User: The target is a DUF4145 domain-containing protein from Lacipirellula parvula.

Target sequence: MVGICADMAQRRSLRREAYQLLDRARSSLAQQAFIECGCCLREAVRIYLHDECTHHGCLPKEKPGIYRTPPRVLAKRLTKKGVLGPKLGQWIGEIIEMSNKAAHLSFVPPRELEAGIVMTKFFLDGTHLIPTKTGGQA

Starting nanobody, numbered sequentially: QVQLQESGGGLVQAGGSLRLSCAASGTTSNIEGMGWYRQAPGKEREFVATILSLGGKLYADSVKGRFTISRDNAKNTVYLQMNSLKPEDTAVYYCAVRLATYGGPNYWGQGTQVTVSS

All structures here are modelled, and every effect on binding is a computational judgment of the predicted interface, not a measurement.

In the first round, what does mutating the binder's leucine 58 to phenylalanine do?

Reply: Leu58, in CDR2, rests against the target's Val118 and Met119. The mutation is predicted to diminish binding sharply. No reliable pose emerges, perhaps because the rigid ring fits this patch less well than leucine.

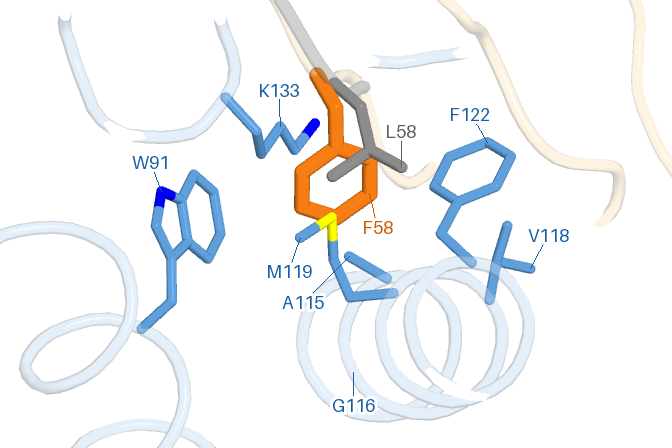
Leucine 58 to phenylalanine, overlaid on the earlier pose near Val118 and Met119, with the old side chain gray, the new one orange and target residues blue. Throughout, dashed lines are the polar contacts of just the one model drawn; some don't hold up in repeat predictions, and the text doesn't count them.

User: What about proline 105 to phenylalanine?

Reply: Pro105, in CDR3, has no consistent contact with the target. The variant scores below the starting design. Its placement is uncertain, and contacts don't explain why; proline may help shape the loop.

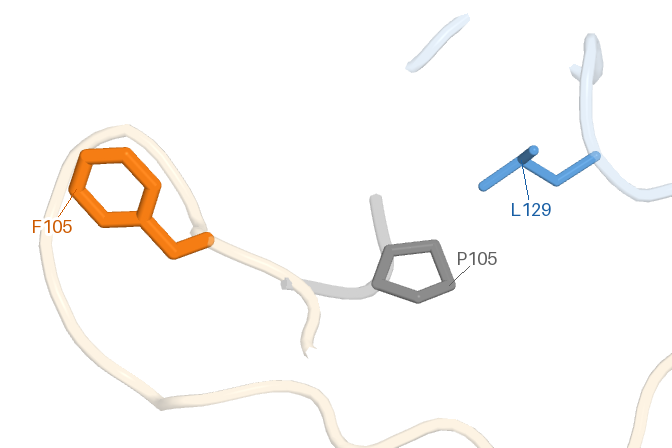
Proline 105 to phenylalanine, overlaid near the target's Leu129.

User: And glycine 55 to valine?

Reply: Gly55, in CDR2, only grazes the target's Arg111 and Glu114. This mutation is computed to be favorable and joins the best design so far. The binder adopts a different pose, with Val55 against the target's Trp91, Ala115, Val118 and Met119. Its compact, branched side chain probably covers hydrophobic surface that glycine cannot.

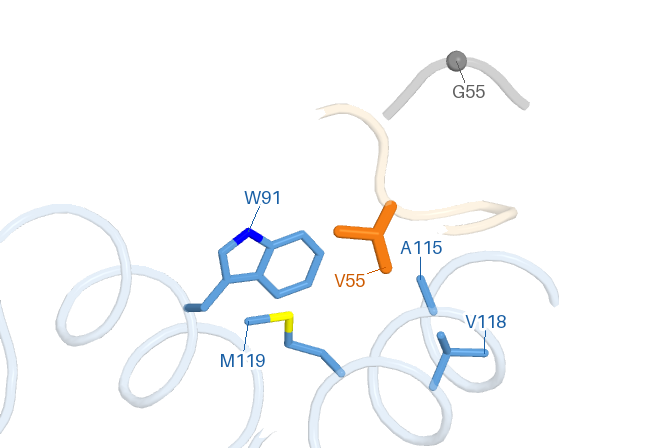
Glycine 55 to valine, with the target's Trp91, Ala115, Val118 and Met119.

User: How do glutamate 32 to glutamine and tyrosine 102 to aspartate fare together?

Reply: Glu32, in CDR1, forms salt bridges with the target's Arg26 and Lys121 and leans on Val118. Tyr102, in CDR3, has a backbone hydrogen bond to Lys121. The pair is predicted to be very damaging, leaving no dependable pose. Neutral glutamine cannot form salt bridges, though losing the tyrosine may also matter.

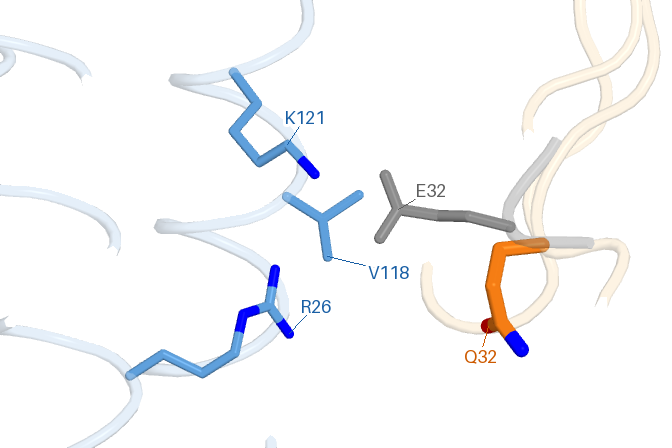
Glutamate 32 to glutamine, overlaid near the target's Arg26, Val118 and Lys121.

User: What of glutamate 32 to serine with valine 55 to leucine?

Reply: Glu32 holds those salt bridges, while Val55 sits on the hydrophobic patch around the target's Trp91. The variant scores far below the best design so far, and its position is unresolved. Serine lacks the charge and leucine may crowd the patch; either could be responsible.

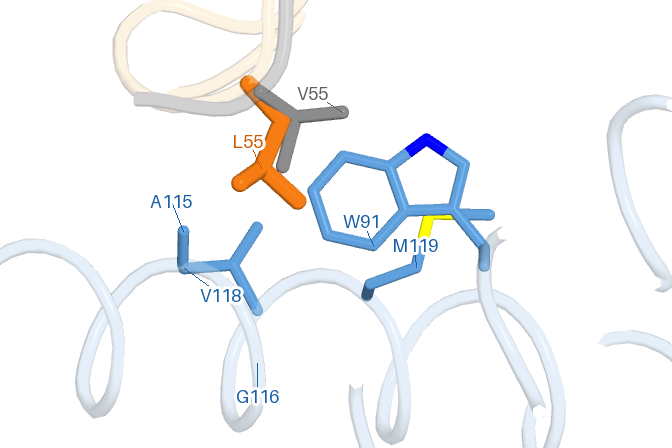
Valine 55 to leucine, overlaid near the target's Trp91, Ala115 and Met119.

User: What happens with proline 105 to asparagine?

Reply: Pro105 still makes no lasting target contact. The change is computed to be strongly unfavorable. Asn105 makes none either, but the pose shifts, and backbone hydrogen bonds from Tyr102 and Gly104 to the target's Lys121 and Asp125 disappear. Both replacements suggest that proline holds CDR3 in a useful shape.

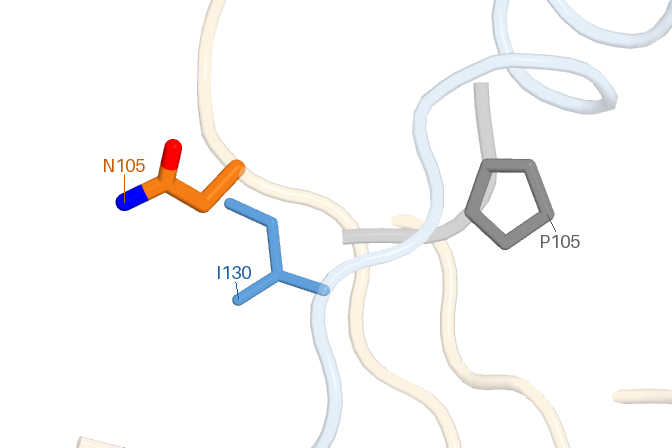
Proline 105 to asparagine, with the target's Ile130.

User: And glutamate 32 to tyrosine plus leucine 52 to serine?

Reply: Glu32 pairs with the target's Arg26 and Lys121, and Leu52, in CDR2, lies against Val118 and Phe122. Together the mutations are predicted to diminish binding greatly. No convincing pose remains, plausibly because a charge pairing and a hydrophobic contact are both removed.

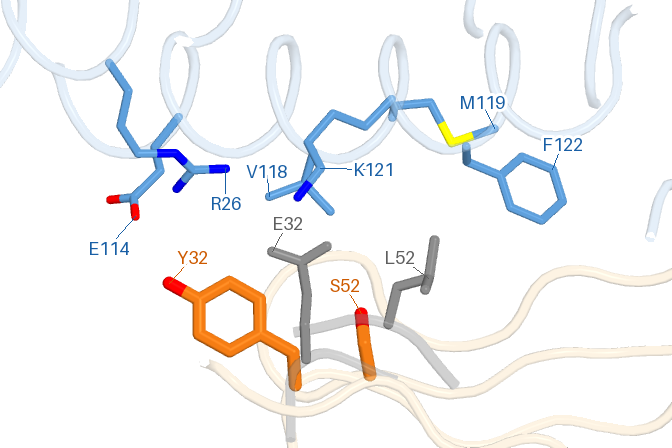
Glutamate 32 to tyrosine and leucine 52 to serine, overlaid near the target's Arg26, Val118, Lys121 and Phe122.

User: How about leucine 52 to tryptophan alone?

Reply: In place of the leucine touching the target's Val118 and Phe122, tryptophan scores far below the best design so far. The binder cannot be placed with confidence. Hydrophobicity alone seems insufficient, and the double ring is probably too bulky.

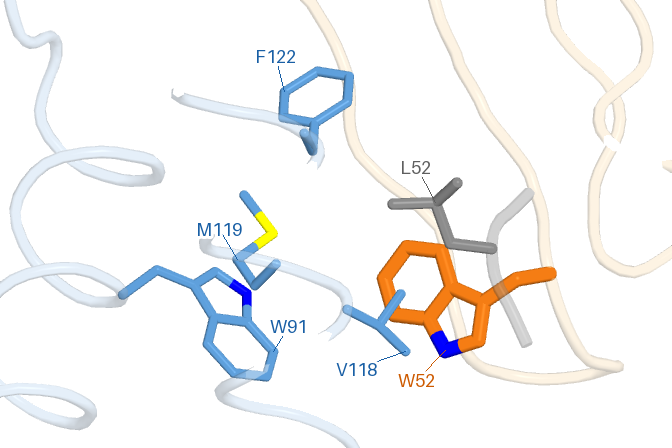
Leucine 52 to tryptophan, overlaid near the target's Val118 and Phe122.

User: What about threonine 50 to tryptophan with leucine 52 to isoleucine?

Reply: Thr50, in CDR2, brushes the target's Phe122, while Leu52 meets both Phe122 and Val118. The combination is computed to be unfavorable. Both new residues contact Phe122, but position 52 loses Val118. The pose shifts, separating Leu54 from the target's Ala115 and breaking the backbone hydrogen bonds of Tyr102 and Gly104. Reshaping the packing at Phe122 may cost more than it adds.

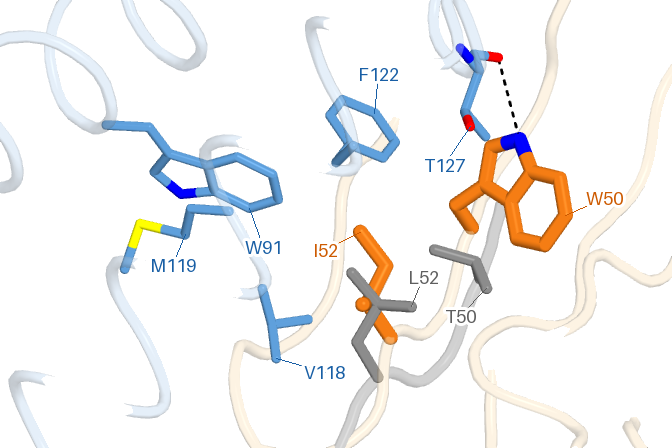
Threonine 50 to tryptophan and leucine 52 to isoleucine, with the target's Val118 and Phe122.

User: Next, arginine 98 to tryptophan and glycine 103 to aspartate?

Reply: Both lie in CDR3. Arg98 contacts the target's Phe122 and forms a salt bridge with Asp125; Gly103 skims Tyr19, Lys121 and Asp125. The pair is predicted to be highly damaging, with no trustworthy pose. Tryptophan may be too large, or the new aspartate may repel Asp125.

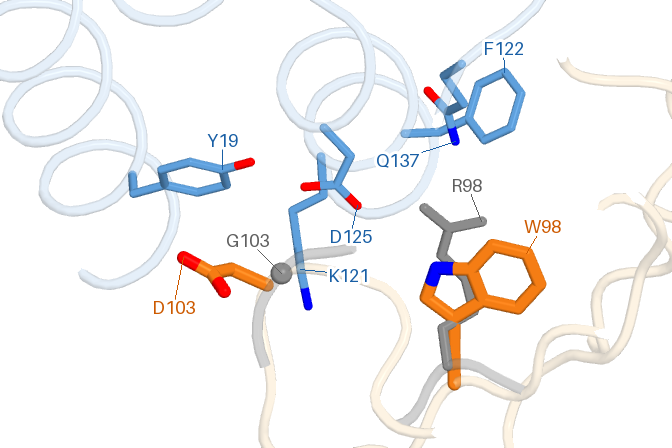
Arginine 98 to tryptophan and glycine 103 to aspartate, overlaid near the target's Phe122 and Asp125.

User: And alanine 100 to lysine with glycine 103 to lysine?

Reply: Ala100, also in CDR3, lightly touches the target's Arg26 and Lys121, and Gly103 is likewise near Lys121. This variant scores far below the best design so far and finds no clear pose. Two long, positive side chains may be unwelcome beside those basic residues.

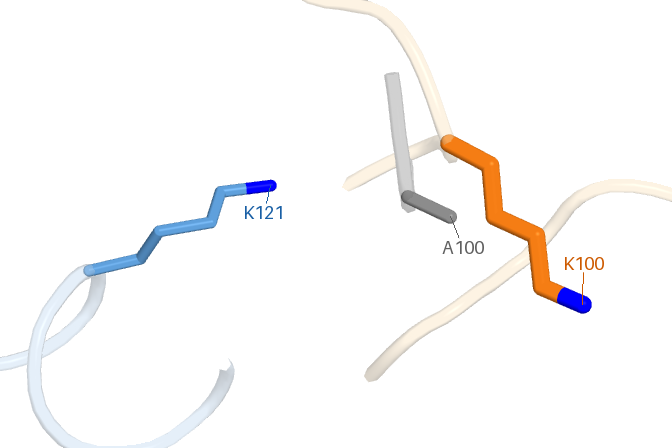
Alanine 100 to lysine, overlaid near the target's Lys121.

User: What about alanine 100 to glutamate with glycine 104 to asparagine?

Reply: Ala100 borders the same basic pair, and Gly104's backbone hydrogen-bonds to the target's Asp125. The round is computed to be heavily unfavorable, and the pose is undetermined. A complementary charge does not suffice in this combination; the loop may need small residues.

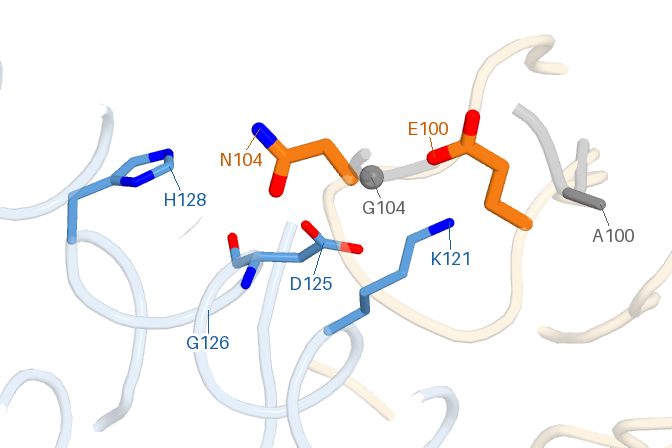
Alanine 100 to glutamate and glycine 104 to asparagine, overlaid near the target's Lys121 and Asp125.

User: How do leucine 54 to arginine and leucine 99 to aspartate do?

Reply: Leu54, in CDR2, nestles against the target's Glu114 and Ala115; Leu99, in CDR3, just reaches Lys121. The mutations are predicted to diminish binding severely, with no credible pose. Arginine might be repelled by the target's nearby Arg111, or aspartate might unsettle CDR3.

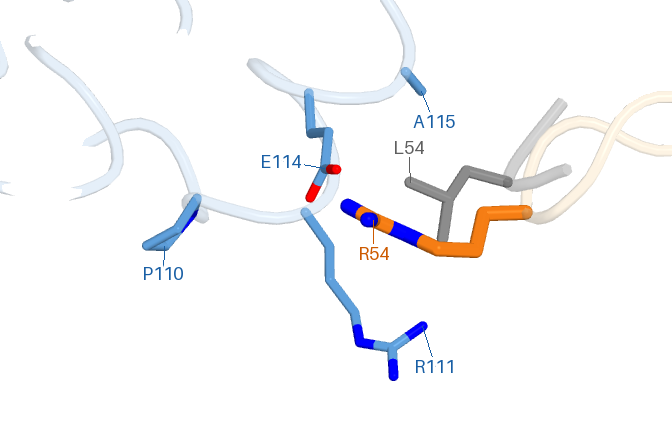
Leucine 54 to arginine, overlaid near the target's Arg111, Glu114 and Ala115.

User: And leucine 54 to tyrosine with arginine 98 to valine?

Reply: Leu54 contacts the target's Glu114 and Ala115, and Arg98 engages Phe122 and Asp125. This pair is predicted to boost binding, so both are carried forward. Tyr54 keeps leucine's contacts and adds Arg111, while Val98 merely grazes Lys121 and Asp125. As the pose shifts, Tyr102 trades its hydrogen bond to Lys121 for packing on the target's Tyr19. Tyr54's broad ring may suit the long side chains of Arg111 and Glu114, but neither mutation can be credited alone. The Arg98 salt bridge appears dispensable here.

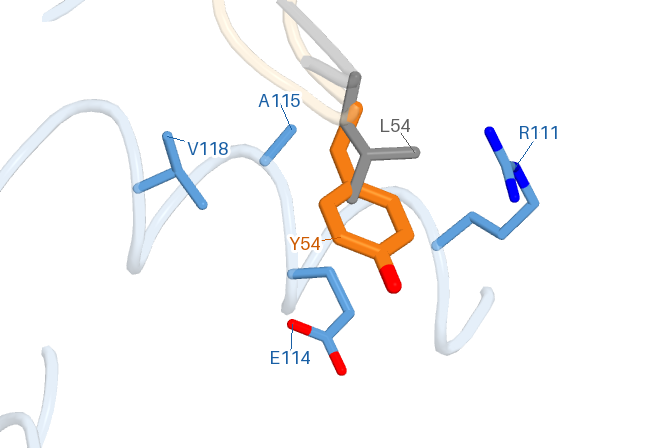
Leucine 54 to tyrosine, with the target's Arg111, Glu114 and Ala115.

User: What does glycine 104 to lysine do?

Reply: Gly104 now has no regular target contact. The mutation is predicted to be very damaging. Lys104 only brushes the target's Tyr19 and Lys121. In a shifted pose, Tyr102 gains contacts with Leu22 and Ile117 and a hydrogen bond to Arg26, but Tyr54 loses Arg111. Glycine may permit a loop shape that larger residues disturb.

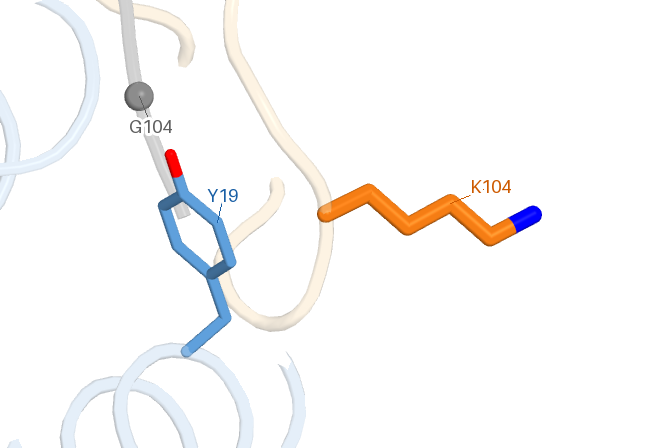
Glycine 104 to lysine, with the target's Tyr19.

User: And leucine 58 to phenylalanine with alanine 100 to serine?

Reply: Leu58 rests on the target's Met119, and Ala100's backbone hydrogen-bonds to Arg26. The variant scores far below the best design so far. Phe58 keeps Met119 and adds Trp91, but Ser100 loses the hydrogen bond. The binder shifts: Tyr37 gains the target's Phe122 and Leu52 gains Met119, while Tyr54 leaves Glu114 and Ala115, and Val55 leaves Met119. As in the first round, the ring may fit poorly, though serine could contribute.

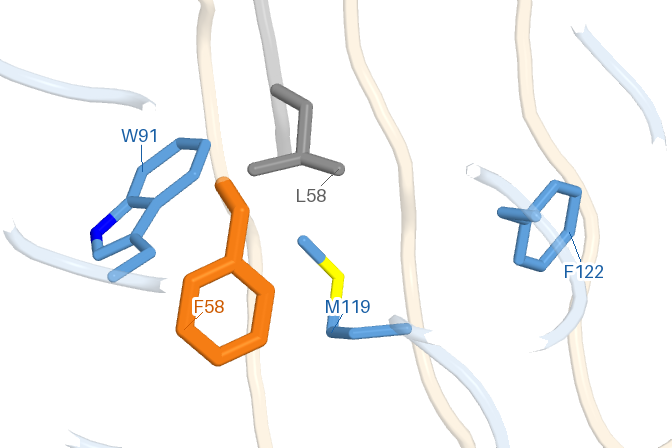
Leucine 58 to phenylalanine, with the target's Trp91, Met119 and Phe122.

User: Which design is best overall?

Reply: The one combining glycine 55 to valine, leucine 54 to tyrosine and arginine 98 to valine. It scores far above the start, with moderate confidence in its predicted interface.

Final sequence: QVQLQESGGGLVQAGGSLRLSCAASGTTSNIEGMGWYRQAPGKEREFVATILSYVGKLYADSVKGRFTISRDNAKNTVYLQMNSLKPEDTAVYYCAVVLATYGGPNYWGQGTQVTVSS

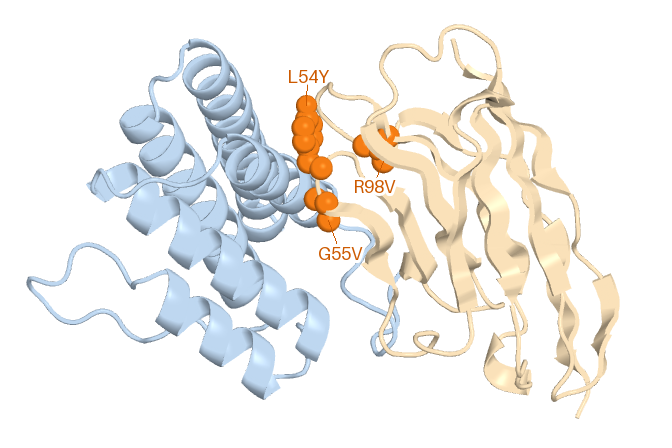
The final complex, with the target pale blue, the binder pale orange and mutated side chains as orange spheres.

User: What does this target want from a binder?

Reply: The predictions favor closely fitted hydrophobic side chains on its helical face: Val55 against the target's Trp91, Ala115 and Met119, Leu52 against Val118 and Phe122, and Leu58 against Met119. The binder's Phe47 and Thr50 also cover Phe122.

Around that patch, they favor acidic Glu32 opposite the target's Arg26, aromatic Tyr54 across Arg111, Glu114 and Ala115, and Tyr102 against Tyr19 and Asp23. Support for these three comes from contacts and paired mutations.

In CDR3, they favor keeping Pro105 and small residues at 100, 103 and 104, with valine accepted at 98. The backbones of Leu99 and Ala100 hydrogen-bond to the target's Lys121 and Arg26.

They disfavor bulky rings at 52 or 58 and the combinations that remove Glu32's charge or add charges to CDR3, even when new contacts appear.